The target was a carrier domain-containing protein from Archangium.

Target sequence: MDRNQFEDRLLTFIRKLCVENGITADIGRDTALFENRLINSMRIIDLMGFIESELSIEVPEDKLTMNFFRTPRVISDTFCPLGGDAKA

Starting binder sequence: SPLAEEVAALERRLPPAKRRRFQRRWGRFARLAAPILRREIERQGITEEEGARMMAEKKREELRRALQ

Predicted starting complex, target first:
């Protein structure tokens, strides 16, 4: 999956989660997801599930830290290479 | 607590192989979620007790999905 295509789908998914929680926010590729309270601790399982499903991967043990999920760009930069032939 | 007992009972209903897979997936989620939940407790007025309840309720939800 193309990195830009994945990132667009990721943004759509995150916006959907925000709507479900009653949050209206302008979410871009560099928006800090946890610092701005857009994604809470209970929704992490859904975010992880989306990433693993879209890229057909399992998040590696050494990537199970908040820093790798901080923004949509960090997520795609970190995980798209693990899912195969991703292009920026 | 009734919630803790329910979660334990649901987990025991999983066949052994599925239980191991669930426990691994849950552990990975909890490892990522724990520091984020700690920040929510510290910064957003969530109590330690409420945080624990949220995790147990989430585990119940995920166990129910795994049993379907």
């Amino acid at each position: 999956m193309d990195r830009n295509q994945f990132e667009d789908r990721l943004l759509t998914f995150i916006r959907k989660l925000c709507v479900e929680n009653g949050i209206t926010a302008d979410i871009g590729r560099d928006t800090a997801l946890f610092e701005n309270r857009l994604i809470n601790s209970m929704r992490i399982i859904d975010l992880m599930g989306f990433i693993e499903s879209e890229l057909s991967i399992e998040v590696p043990e050494d990537k199970l830290t908040m820093n790798f999920f901080r923004t949509p760009r960090v997520i795609s930069d970190t995980f798209c290479p693990l899912g195969g032939d991703a292009k920026a | 607590s009734p919630l803790a007992e329910e979660v334990a009972a649901l987990e025991r209903r999983l066949p052994p192989a599925k239980r191991r897979r669930f426990q691994r997936r849950w552990g990975r989620f909890a490892r990522l979620a724990a520091p984020i939940l700690r920040r929510e407790i510290e910064r957003q007025g969530i109590t330690e007790e409420e945080g624990a309840r949220m995790m147990a309720e989430k585990k119940r939800e995920e166990l129910r999905r795994a049993l379907q």

All structures and binding changes were predicted computationally, and none was measured at the bench.

## Trial 1: A34R, E62L

A34R and E62L together gave a better predicted binder than the start, and this variant became the template. In binder helix 3, L62 lay against target I45 as the glutamate had, plausibly giving that hydrophobic side chain a more suitable partner. Position 34, in helix 2, had no stable target contact before or after. Neither mutation was tested alone.

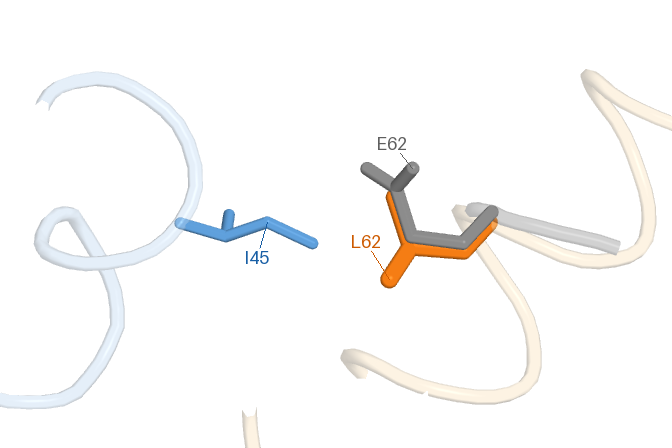
E62L beside target I45, with the old side chain gray, the new one orange and target residues blue. Dashes in these pictures mark polar contacts in a single prediction; some don't hold up in repeat predictions, and the text doesn't count them.

## Trial 2: I36L

I36L came out behind the template in the prediction. In helix 2, the isoleucine had touched target F34, S41, I44 and M66. Leucine exchanged I44 for the polar N40, suggesting that side-chain shape mattered here even at constant size.

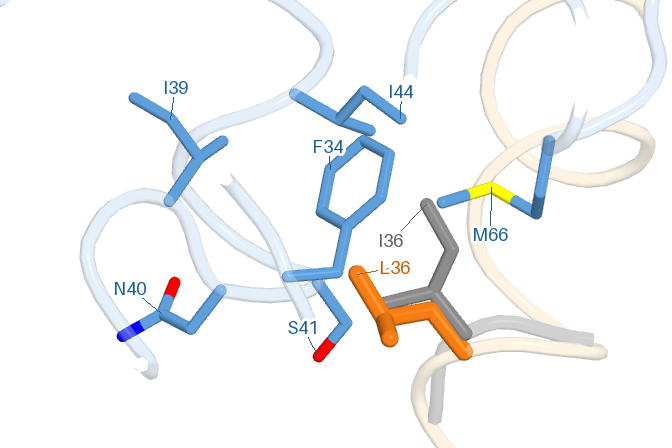
I36L among target F34, N40, S41, I44 and M66.

## Trial 3: I36W

I36W made a far poorer predicted binder. Tryptophan kept target S41, I44 and M66 but lost F34, and binder L32 came away from target T65 and F69. The bulky ring probably disturbed the neighboring packing, and new contacts from binder R25 did not compensate.

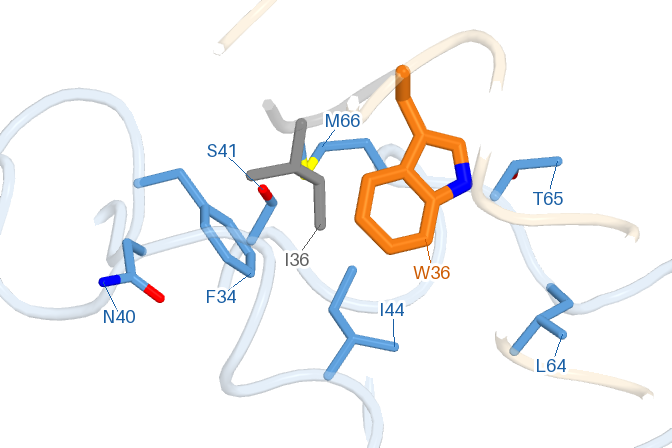
I36W with target F34, S41, I44 and M66.

## Trial 4: R31M

R31M left the prediction about level and was not kept. This helix 2 arginine had formed a salt bridge with target E61 and touched L64. Methionine reached both without a charge, so the bridge appeared dispensable.

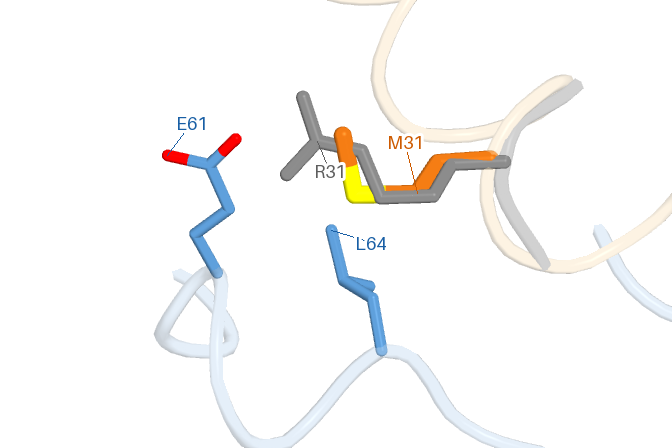
R31M beside target E61 and L64.

## Trial 5: L32D, E40D

With L32D and E40D, the variant fell far behind in the prediction. It could not be placed reliably on the target, leaving its contacts unknown. In the template's helix 2, L32 had nestled among target I44, M48, T65 and F69, while E40 hydrogen-bonded to target S41. Burying a charge in that largely hydrophobic patch was a likely cost, though the shorter acid at 40 may have contributed.

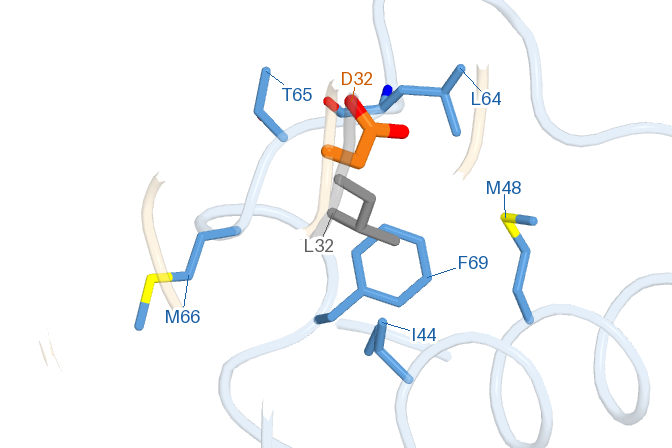
L32D laid onto the template's pose, among target I44, M48, T65 and F69.

## Trial 6: A33V

A33V was a much poorer predicted binder than the template. Both side chains touched target S41 from helix 2, but with valine, binder R28 lost its salt bridge to target E52, and binder R31 and I36 lost target L64 and F34, respectively. The added branching may have altered how the helix sat.

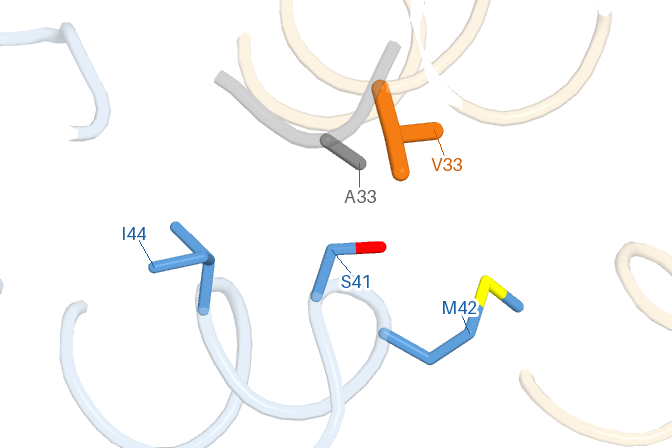
A33V near target S41, M42 and I44.

## Trial 7: R31K, L32N

The pair R31K and L32N came out far behind in the prediction. No trustworthy arrangement of the complex emerged. Lysine preserved the charge that had paired with target E61, whereas asparagine put a polar amide where leucine had met target I44, M48 and F69. L32N was therefore the likelier cause, although it was not isolated.

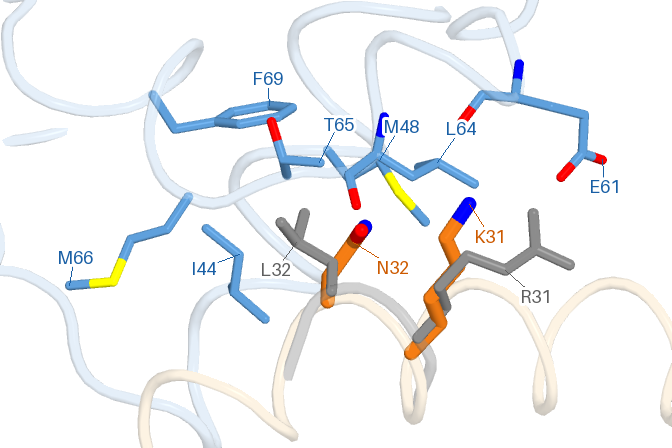
L32N and R31K laid onto the template's pose, with target I44, M48, E61, L64 and F69.

## Trial 8: F29H, K58Q

Combining F29H with K58Q produced a poorer predicted binder. In helix 2, histidine retained target I45 but lost I44. In helix 3, glutamine still touched target M42 but lacked the lysine's hydrogen bond to its backbone. The effects of the two mutations could not be separated.

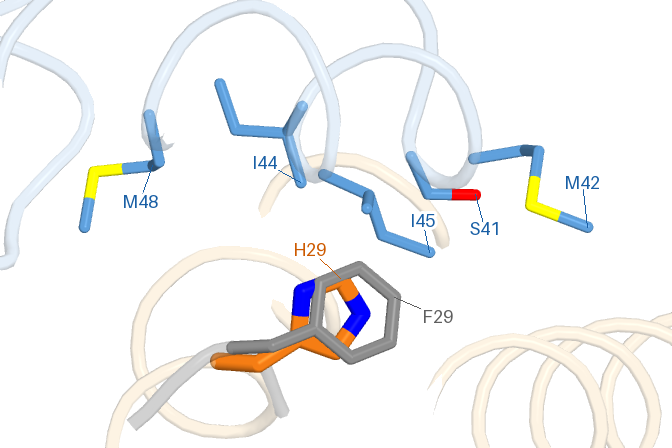
F29H near target I44, I45 and M48.

## Trial 9: R24E, K58F

R24E with K58F put the design far behind in the prediction. Its placement was too uncertain to assign contacts. Binder R24, in helix 2, had formed a salt bridge with target E58, so reversing its charge may have introduced repulsion. Phenylalanine at 58 also removed the amine that had bonded to the backbone of target M42.

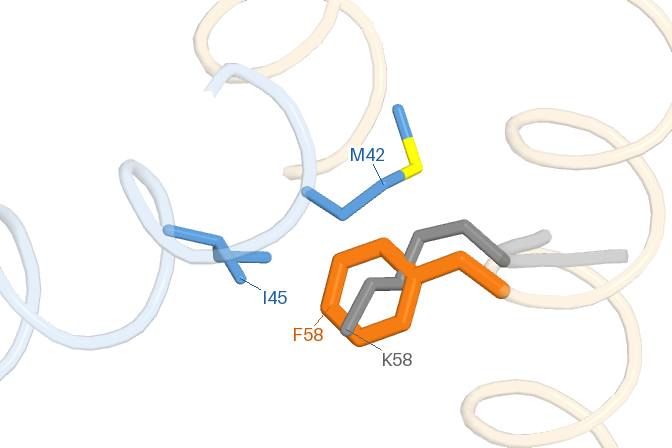
K58F laid onto the template's pose, beside target M42 and I45.

## Trial 10: M55H

M55H yielded a far poorer predicted binder. The helix 3 methionine had only grazed target M42, and histidine instead hydrogen-bonded to target S41. Further along the helix, binder K58 lost its bond to the target M42 backbone, and binder L62 left target I45. Accommodating the ring may have cost more than the new bond returned.

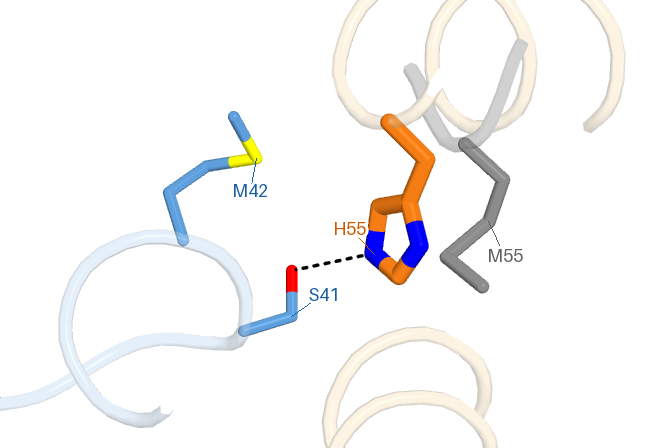
M55H beside target S41 and M42.

## Trial 11: F29Y, K58M

The variant carrying F29Y and K58M trailed far behind in the prediction. Tyrosine touched target M48 in place of I44 and I45. Methionine lay against target S41, M42 and I45 without the lysine's backbone hydrogen bond. Binder A33 and E40 also lost their packing against target S41, suggesting a disturbed fit that either mutation could have caused.

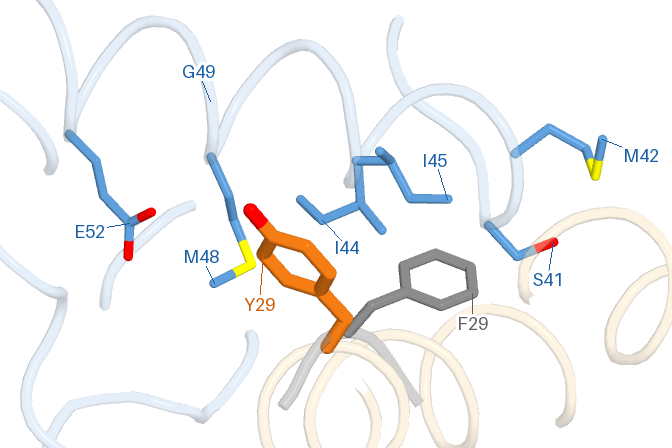
F29Y with target I44, I45, M48 and G49.

## Trial 12: Q44W, K58W

Q44W and K58W together made a much poorer predicted binder. Binder loop position 44 still touched target R37. W58 met target M42 and I45 but gave up the lysine's charge and its hydrogen bond to the M42 backbone. These modest contact changes did not explain so large a drop.

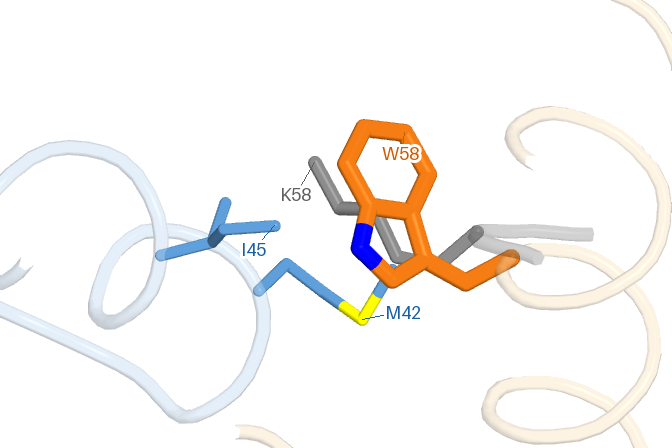
K58W beside target M42 and I45.

## Trial 13: F29I, L32Y

F29I plus L32Y came out far behind the template in the prediction. Binder I29 kept target I45 but lost I44, while Y32 touched only target L64, abandoning I44, M48, T65 and F69. The whole binder shifted, breaking its R24 salt bridge to target E58 and bringing its R43 near the like-charged target R37. Tyrosine may have been too large for the leucine's site, though F29I could have shared the blame.

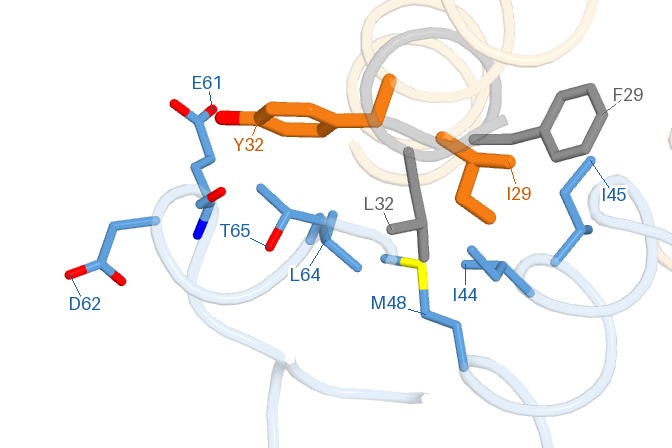
L32Y and F29I with target I44, I45, M48, L64 and T65.

## Trial 14: E40R

E40R was a poorer predicted binder. Glutamate had hydrogen-bonded to both the backbone and the side chain of target S41, whereas arginine found no lasting contact. The site appeared to prefer a hydrogen-bond acceptor, which an arginine side chain could not supply.

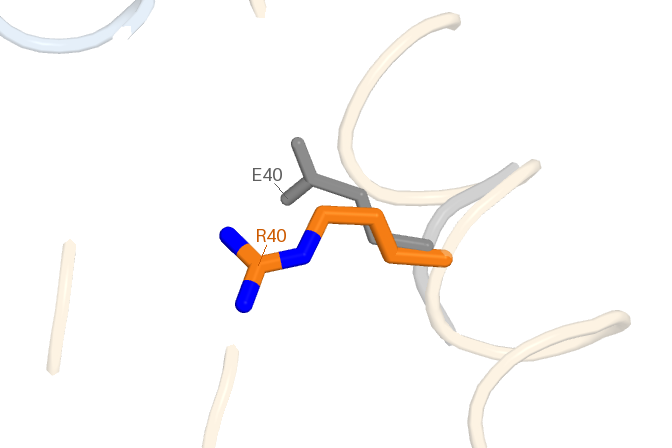
E40R, with the old binder laid onto the new pose and no target residue close enough to draw.

## Trial 15: R31F

R31F came out ahead in the prediction and became the template, retaining A34R and E62L. Phenylalanine gave up the salt bridge to target E61 and stayed against L64. Since methionine had made no clear difference, the aromatic ring may have suited that hydrophobic surface especially well. Binder R25, W26 and R28 gained contacts with target E52, I45 and M48, respectively. The improvement came despite binder F29 leaving target I44 and binder K58 losing its backbone hydrogen bond, so neither contact seemed essential.

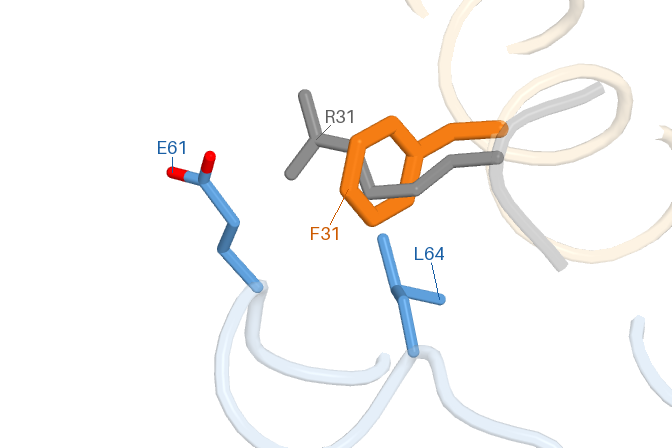
R31F beside target E61 and L64.

## Trial 16: R28D

R28D gave a poorer predicted binder than the new template. From helix 2, arginine had formed salt bridges with target E52 and E58, hydrogen-bonded to the V59 backbone and touched M48 and L64. Aspartate kept only L64. A short, negative side chain was probably ill suited to this acidic patch, even though binder R21 and R25 now paired with target E58.

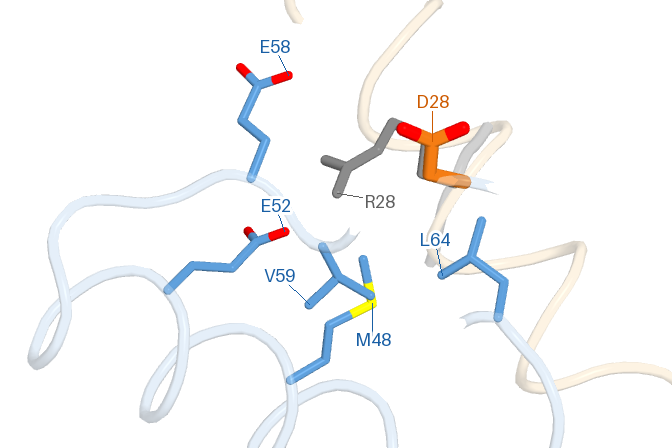
R28D among target M48, E52, E58, V59 and L64.

## Trial 17: I36V, R65K

I36V with R65K landed far behind in the prediction. Valine held target S41, I44 and M66 but no longer reached F34. In helix 3, R65 had only brushed target D46, and lysine made no consistent contact. Given the earlier sensitivity of position 36, I36V was the more plausible cause, though it was not tested alone.

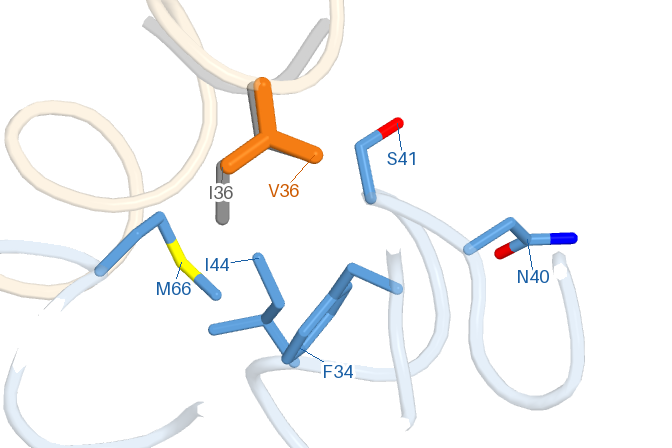
I36V with target F34, S41, I44 and M66.

## Trial 18: F31K, Q44N

F31K and Q44N resulted in a poorer predicted binder. Lysine touched target L64 and formed a salt bridge and a backbone hydrogen bond with E61, while asparagine hydrogen-bonded to target R37. However, the contacts that binder R25, W26 and R28 had gained with R31F disappeared. This was consistent with the ring being worth more than the added polar bonds, although Q44N may also have mattered.

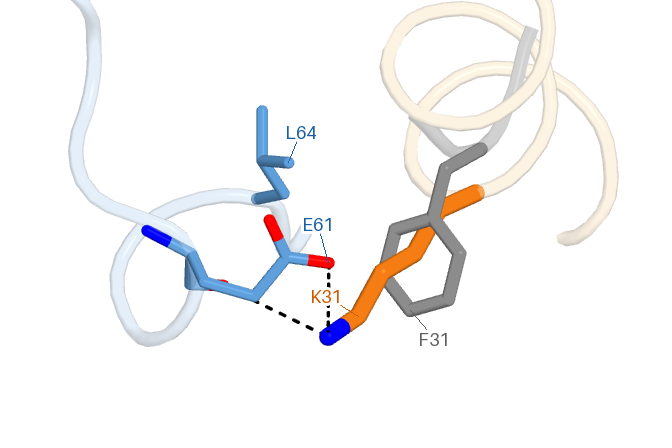
F31K beside target E61 and L64.

## Trial 19: F29N

F29N roughly tied with the template in the prediction and was not carried forward. Asparagine stayed against target I45 and M48, losing only G49. At least in this template, position 29 did not seem to need an aromatic ring, which cautioned against blaming it alone for the earlier double mutants.

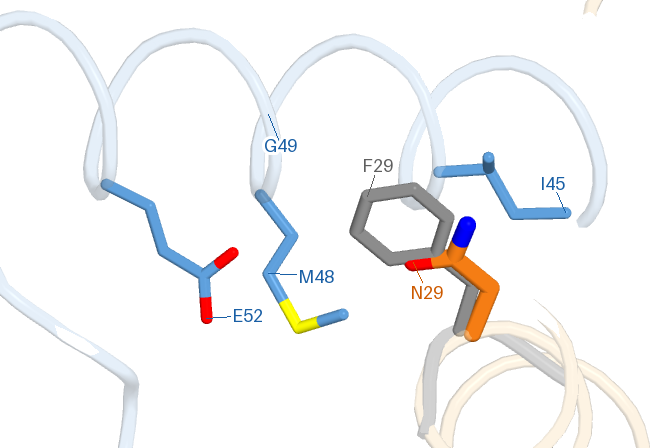
F29N near target I45, M48, G49 and E52.

## Final design

The best design overall came from trial 15. It carried R31F, A34R and E62L and was a far better predicted binder than the start, with a confidently modelled interface.

Final binder sequence: SPLAEEVAALERRLPPAKRRRFQRRWGRFAFLARPILRREIERQGITEEEGARMMAEKKRELLRRALQ

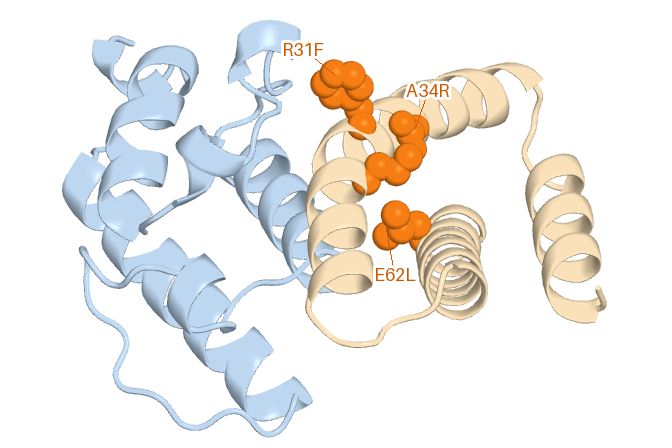
The whole final complex, with the target pale blue, the binder pale orange and the side chains that differ from the start as orange spheres.

## What the predictions favored

The predictions favored a closely fitted hydrophobic face on binder helix 2. Leucine at 32 sat among target I44, M48, L64, T65 and F69, and isoleucine at 36 met target F34, S41, I44 and M66. Every variant altered at either position fell behind, although 32 was only changed in pairs. Alanine was strongly preferred to valine at 33. At 31, phenylalanine against target L64 did better than a salt bridge to target E61, while position 29 tolerated asparagine.

Around that face, the favored polar residues were arginine at 28, facing target E52 and E58, and glutamate at 40, accepting hydrogen bonds from target S41. Binder R24 and R25 added salt bridges to the same acidic patch as R28. In helix 3, the best design kept M55 and K58 against target M42, with K58 also pairing with target D46. All replacements of K58 fared worse, but each came with a second mutation.

The predictions argued against charged, polar or oversized side chains at 32, altered shape or size at 36, extra bulk at 33, histidine at 55 and charge reversal at 28 or 40. Added hydrogen bonds were no guarantee of better predicted binding when the surrounding packing changed.